# Shaping a minibinder for a Nocardioides epoxide hydrolase domain protein

The target is a limonene-1,2-epoxide hydrolase domain-containing protein from Nocardioides, and the sequence used may be just one domain of it.

Target sequence: MTNVEVVEDFFAALAIADVPTGSALLAPEIEWLNTGLPTVRGRRVFGILKALPKLAFDFDFVMHEIDEDGETVRTQRTDVLRWGPLSSSFHVAGDFVVRDGKIHRWDDRYKMGEVISGFFKRVDGS

The binder is a helical miniprotein of 66 residues.

Starting sequence: MAEELKAEIKSEAEEIKKSGEIKDDNDIFFLIMDAILDYAEGEIDSEEFDKRLAEIEKQFKELQSR

Predicted starting complex, target first:
Amino acid sequence: MTNVEVVEDFFAALAIADVPTGSALLAPEIEWLNTGLPTVRGRRVFGILKALPKLAFDFDFVMHEIDEDGETVRTQRTDVLRWGPLSSSFHVAGDFVVRDGKIHRWDDRYKMGEVISGFFKRVDGS
Amino acid sequence: MAEELKAEIKSEAEEIKKSGEIKDDNDIFFLIMDAILDYAEGEIDSEEFDKRLAEIEKQFKELQSR
């Protein structure tokens, strides 16, 4: 598998809540970075991914660009978070370090204000 | 882990409510998650959920004006 294929398969698995398949693509020492938040590492990453479907959290995405440069895979995405009656769409620039078919680092950069604004978007035009 | 994540979200939201201060967008996000969990668990009905979200939106707009 190419490094791009590893990242593509990871997101495809998350979008259908196939946590076992997605988790198998992560290195045990995985680092998950979200702009402005503390880094989540290792076992805690796997625990969070396993918990999300149980909390009725739904994830989707649109991959706009994906390229590799050595071990780094760079993505430009629109992510969609759905949770109960709320949903939000926002832009993410995500970089991944992939080695030996496993993701070692997952660094998502986005504006939390955009995520929040999405949850308050009116759907009826009033 | 699901119970631990839920407990962490509720703990963060409780600290924010206790302090009465919204520090950043992450605080707003925790308040939203807390409201969603309360609604999903039947702790609040849809009318109360809408009221809570309206207050959080007001807090968010106030934060952005700083």

The site on the target is largely hydrophobic. It includes a helical stretch from Arg44 to Leu55, a strand and loop segment bearing Trp83, Pro85 and Leu86, and a helix running from Met112 to Phe120.

Every structure and outcome here comes from computer prediction, and nothing is measured in a laboratory. Each round makes one or more replacements in the template, the best design so far, and is compared with it.

## Helix 3 and the N-terminus

Round 1. What happens when the binder's Glu57 goes to Leu and Phe60 to Tyr?

Prediction: The pair is predicted to weaken binding. Leu57 lies against target Phe120, as the glutamate does. Tyr60 stays on target Ile116 and hydrogen-bonds to Ser117 and the Gly113 backbone, where Phe60 makes only nonpolar contacts. The contacts do not explain the loss, but they show that extra hydrogen bonds are no guarantee of a gain.

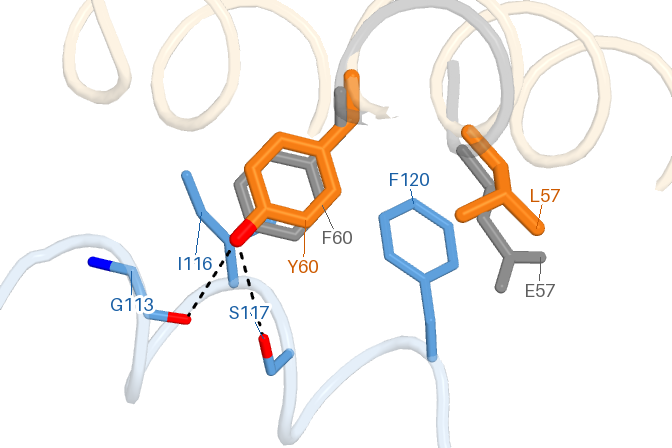
Phe60 to Tyr and Glu57 to Leu near target Gly113, Ile116, Ser117 and Phe120, with old side chains gray, new ones orange and target residues blue. Dashes in these pictures mark polar contacts in a single prediction; the text follows the consensus of the predictions, so the two can differ.

Round 2. How does the binder fare with Met1 to His, Lys18 to Glu and Ile36 to Val?

Prediction: Predicted binding is improved, and all three enter the template. His1 keeps the contact with target Gly47 and adds Lys50, Glu18 has no lasting contact, and the smaller Val36 still meets target Trp83 and Leu86. Binder Leu5 gains target Ala51 and Leu52, and binder Ile9 gains Trp83, though binder Phe29 leaves target Val115. Helix 1 may sit more snugly, but no one replacement can take the credit.

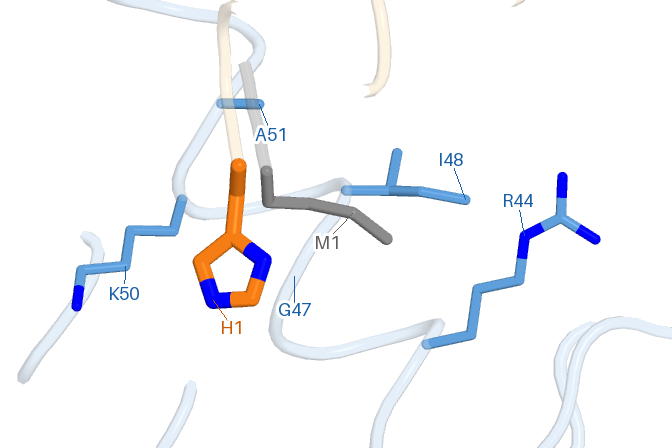
Met1 to His beside target Gly47, Lys50 and Ala51.

Round 3. What does Phe60 to Val do in the binder's helix 3?

Prediction: It brings a large predicted loss. The ring spans target Gly113, Ile116, Ser117 and Phe120, whereas valine reaches only Ile116. Binder Phe29 picks up contacts while Ile9 and Asp25 shed some. A broad side chain is probably needed to cover this face of the target helix.

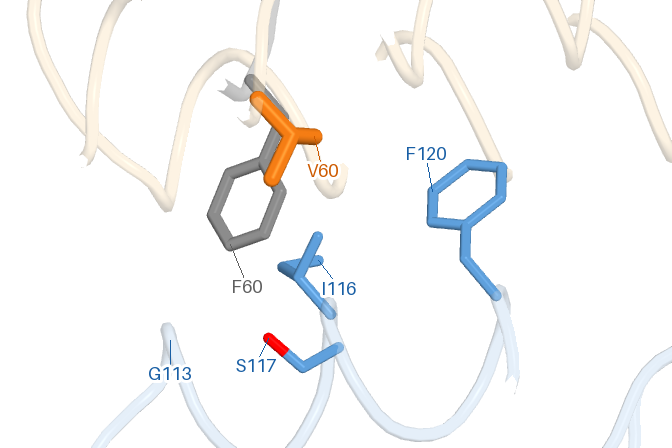
Phe60 to Val near target Gly113, Ile116, Ser117 and Phe120.

## The middle of helix 2

Round 4. What follows from changing the binder's Phe29 to Tyr?

Prediction: The replacement is computed to be favorable and joins the template. The ring keeps target Met112 and Phe119, and now touches and hydrogen-bonds to Trp83, although binder Ile9 loses that tryptophan. Tyrosine seems to suit a hydrophobic spot with a polar partner within reach of its hydroxyl.

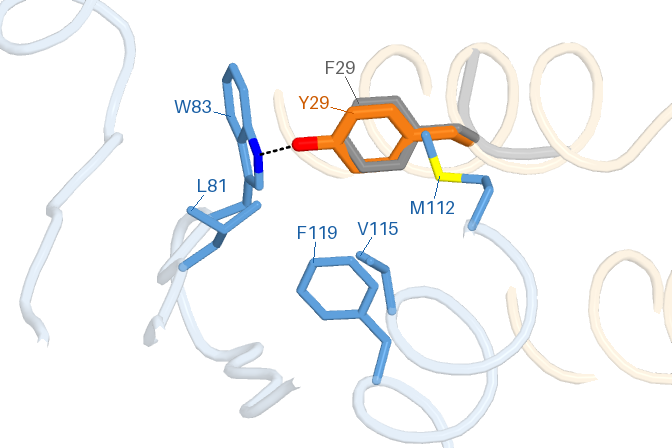
Phe29 to Tyr among target Trp83, Met112 and Phe119.

Round 5. And if the binder's Tyr29 goes to Val?

Prediction: This is predicted to diminish binding sharply. Valine touches target Met112 and Ile116 but gives up Phe119 and Trp83, hydrogen bond included. Binder Leu5 and Leu37 also lose contacts along target Ala51, Leu52 and Leu55. A short side chain apparently cannot bridge the target's strand and helix.

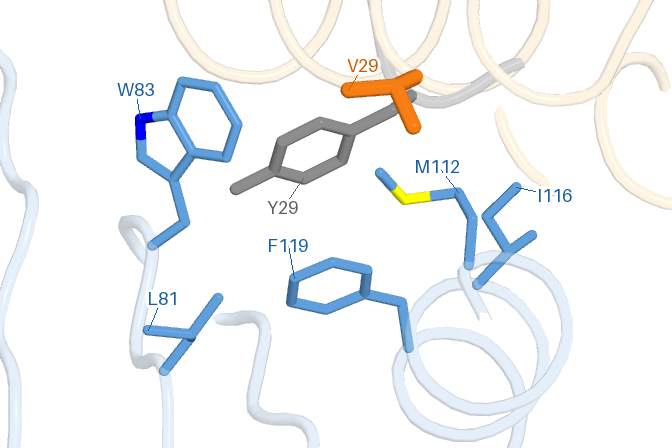
Tyr29 to Val near target Trp83, Met112, Ile116 and Phe119.

Round 6. What is the effect of Val36 to Ala in the binder?

Prediction: Predicted binding is greatly reduced. Alanine retains target Trp83 but falls short of Leu86. Binder Tyr29 also loses its hold on Trp83, and binder Leu5 leaves target Leu52. Isoleucine and valine both reach Leu86, so alanine probably leaves a gap that unsettles neighboring contacts.

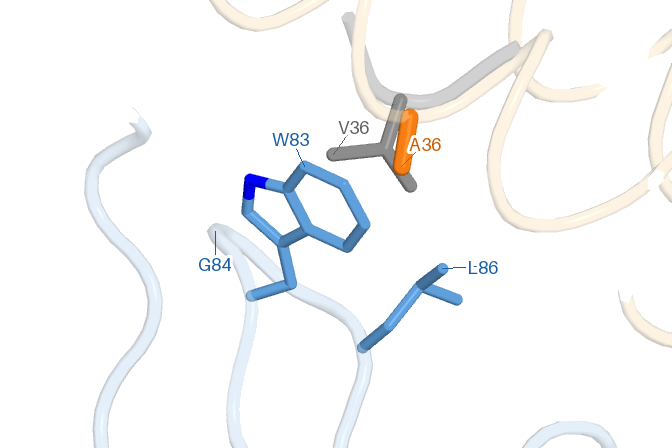
Val36 to Ala beside target Trp83, Gly84 and Leu86.

Round 7. How do the binder replacements Ala2 to Ile, Tyr29 to Phe and Leu37 to Met work together?

Prediction: They are computed to be strongly unfavorable. Ile2 adds target Leu55 to Ala51 and Lys54, but Met37 lets go of Leu55, and binder Leu5 loses Ala51 and Leu52. Phe29 touches target Val115 but no longer touches or bonds to Trp83. Undoing round 4 likely accounts for part of the loss.

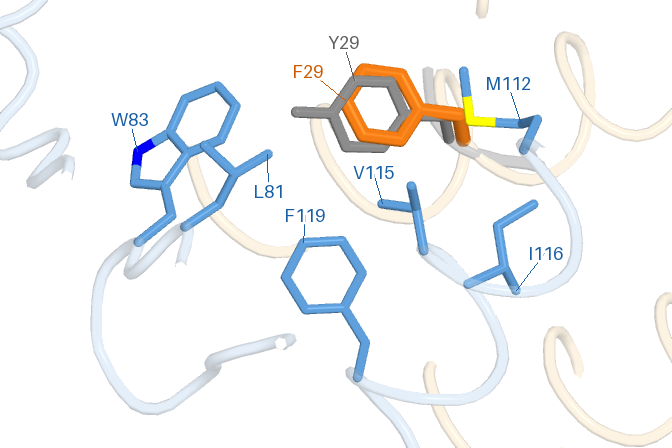
Tyr29 to Phe among target Trp83, Met112, Val115 and Phe119.

## Around target Trp83 and Ile116

Round 8. What comes of Met33 to Lys with Glu57 to Ile in the binder?

Prediction: The result is a predicted loss. The new residues keep their target partners, Trp83 and Phe120 respectively, while a contact with target Ile116 passes from binder Asp25 to Tyr29. These shifts explain little. A charge in the hydrophobic patch around Trp83 may be costly, but position 57 could also be responsible.

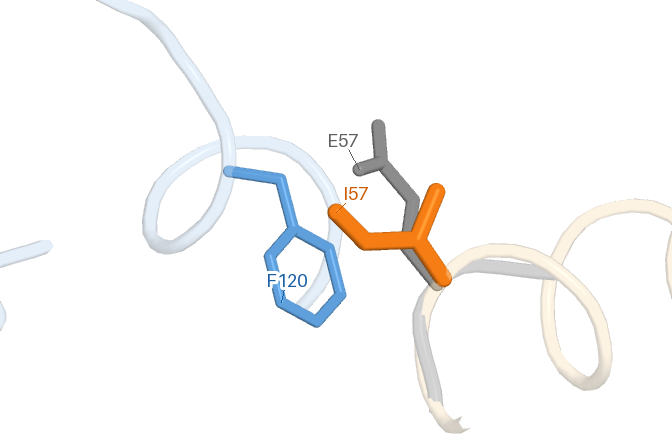
Glu57 to Ile next to target Phe120.

Round 9. Does it matter if the binder's Asp25 goes to Glu?

Prediction: Predicted binding is essentially unchanged, and the template keeps Asp25. Both acids touch target Met112 and Ile116 and hydrogen-bond to the Gly113 backbone, with glutamate also resting against Gly113. The position appears to tolerate either length of acid.

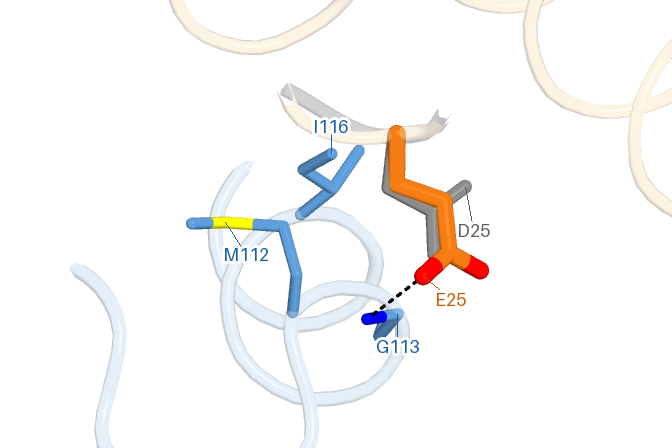
Asp25 to Glu near target Met112, Gly113 and Ile116.

Round 10. What about His1 to Gln together with Met33 to Ile in the binder?

Prediction: The pair is predicted to strengthen binding, and both are carried forward. Gln1 stays on target Gly47 and Ile33 on Trp83, while binder Glu57 forms a new salt bridge with target Arg122. Branched, nonpolar isoleucine may fit the tryptophan well, but the two replacements are not tested separately.

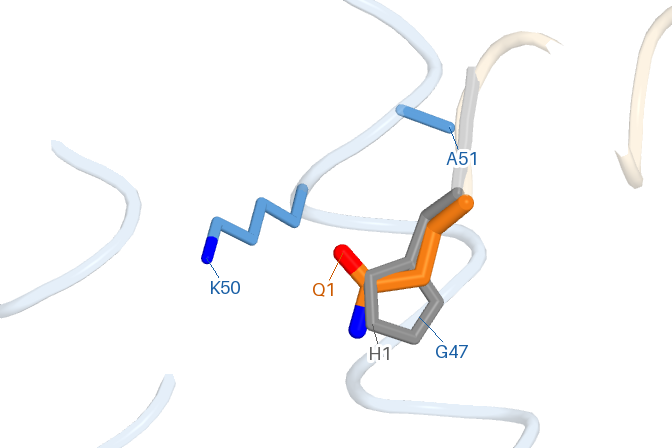
His1 to Gln beside target Gly47, Lys50 and Ala51.

Round 11. How does the binder respond to Asp25 to Asn and Phe49 to Tyr?

Prediction: Predicted binding is reduced. Asn25 keeps target Met112 and Ile116 but loses the hydrogen bond to the Gly113 backbone, perhaps because a neutral amide accepts it less readily than a carboxylate. Tyr49 keeps target Pro85 but loses Leu86. Either could matter.

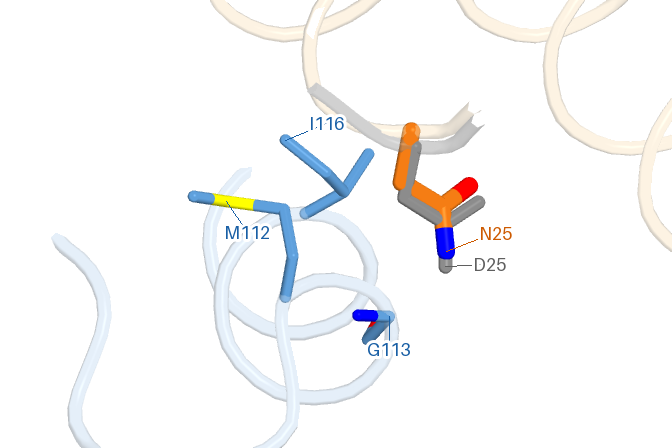
Asp25 to Asn near target Met112, Gly113 and Ile116.

Round 12. What happens with Asp25 to Trp and Val36 to Lys in the binder?

Prediction: This is a large predicted loss, and the binder cannot be placed reliably, so its new contacts are unknown. Tryptophan removes the acid that bonds to target Gly113, and lysine puts a charge where valine meets target Trp83 and Leu86. Both are plausible causes.

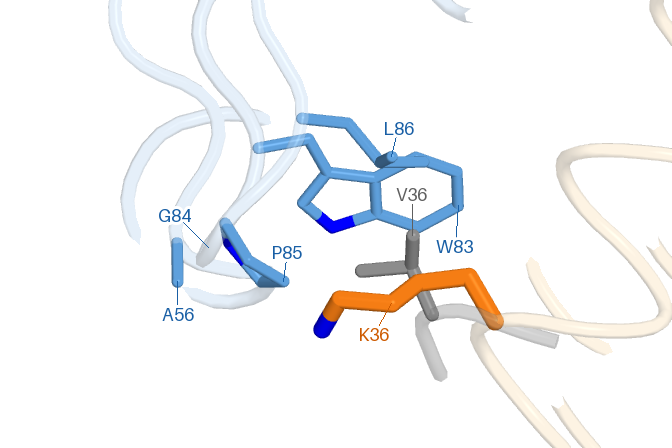
Val36 to Lys near target Trp83, Gly84, Pro85 and Leu86.

## The rim and the flanking helix

Round 13. What does Ala40 to Ile do at the end of the binder's helix 2?

Prediction: There is no appreciable change in predicted binding, so Ala40 stays. Alanine only grazes target Ala56, while isoleucine rests against it. Extra contact at this edge seems to count for little.

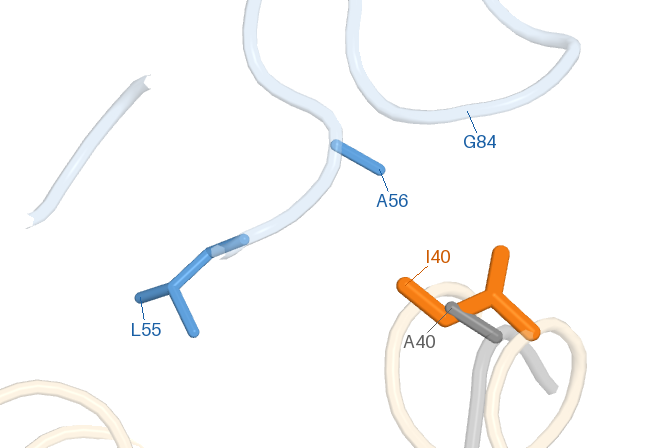
Ala40 to Ile near target Leu55, Ala56 and Gly84.

Round 14. How do Tyr29 to Arg and Ala40 to Thr in the binder turn out?

Prediction: They are computed to be unfavorable. Arg29 keeps only target Met112, losing Phe119 and both the contact and the hydrogen bond with Trp83. Thr40 meets target Ala56, and binder Leu53 gains target Phe120. Given rounds 5 and 13, the missing aromatic ring is the likelier cause.

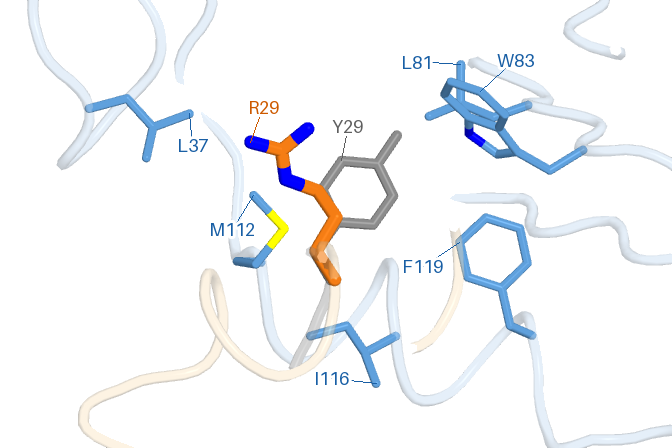
Tyr29 to Arg near target Trp83, Met112 and Phe119.

Round 15. What results from Ile28 to Leu with Glu57 to Met in the binder?

Prediction: Predicted binding is much reduced, with no dependable model of the complex. In the template, Ile28 touches target Ile116, and Glu57 lies against target Phe120 and pairs with Arg122. Methionine cannot make that salt bridge, and leucine branches differently from isoleucine, but their separate effects are unknown.

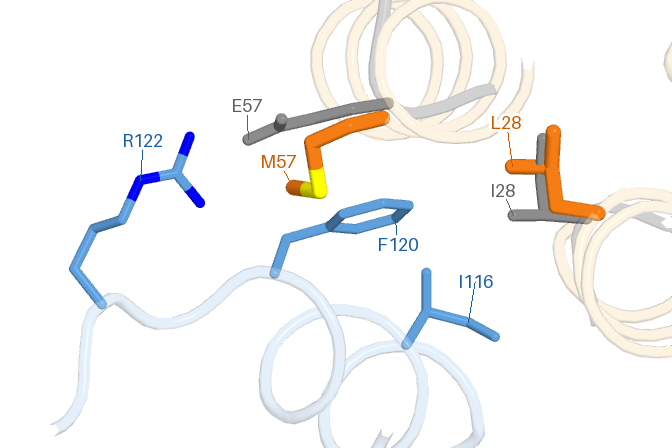
Glu57 to Met and Ile28 to Leu near target Ile116, Phe120 and Arg122, with the variant laid onto the template's pose.

Round 16. What if the binder's Tyr39 goes to Phe?

Prediction: Predicted binding is about the same, and Tyr39 stays. Either ring sits against target Pro85, so the hydroxyl seems dispensable. The salt bridge between binder Glu57 and target Arg122 disappears, which suggests that it is not decisive.

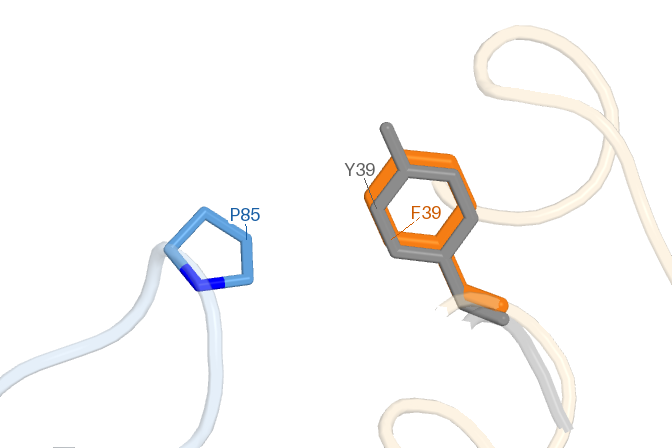
Tyr39 to Phe beside target Pro85.

## What this target wants from a binder

The best design is the template from round 10, with a confidently modelled interface and a large predicted gain over the start. It carries Met1 to Gln, Lys18 to Glu, Phe29 to Tyr, Met33 to Ile and Ile36 to Val.

Final sequence: QAEELKAEIKSEAEEIKESGEIKDDNDIYFLIIDAVLDYAEGEIDSEEFDKRLAEIEKQFKELQSR

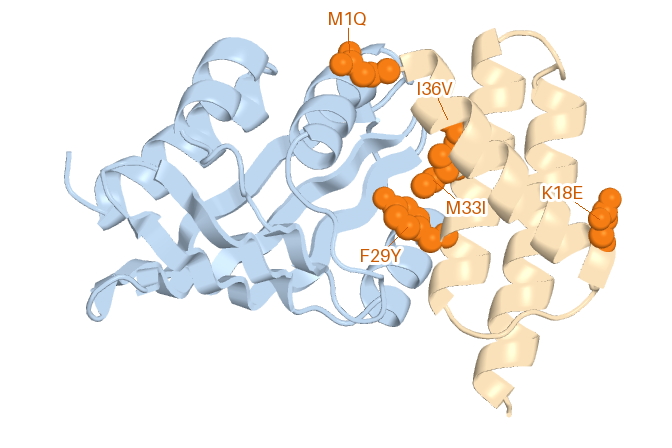
The final complex, with the target pale blue, the binder pale orange and the side chains that differ from the start as orange spheres.

The predictions favor a hydrophobic core gathered around target Trp83. The clearest evidence supports binder Tyr29, bonding to Trp83 and reaching Met112 and Phe119; a branched nonpolar residue at binder position 36, large enough to meet target Leu86; and binder Phe60 across the target helix at Ile116. Shrinking any of these is strongly disfavored.

Less direct evidence favors keeping the binder's Ile33 on target Trp83, Ile28 on target Ile116, Phe49 on target Pro85 and Leu86, and Leu5 and Leu37 on target Leu55. Either acid serves at binder position 25, facing the target's Gly113 backbone. Binder Glu57 is worth retaining, since every variant with a nonpolar residue there is a predicted loss, though always alongside another replacement.

Binder positions 39 and 40 allow some latitude. The predictions argue against positive charges at binder positions 29, 33 and 36, although these too appear only in combinations.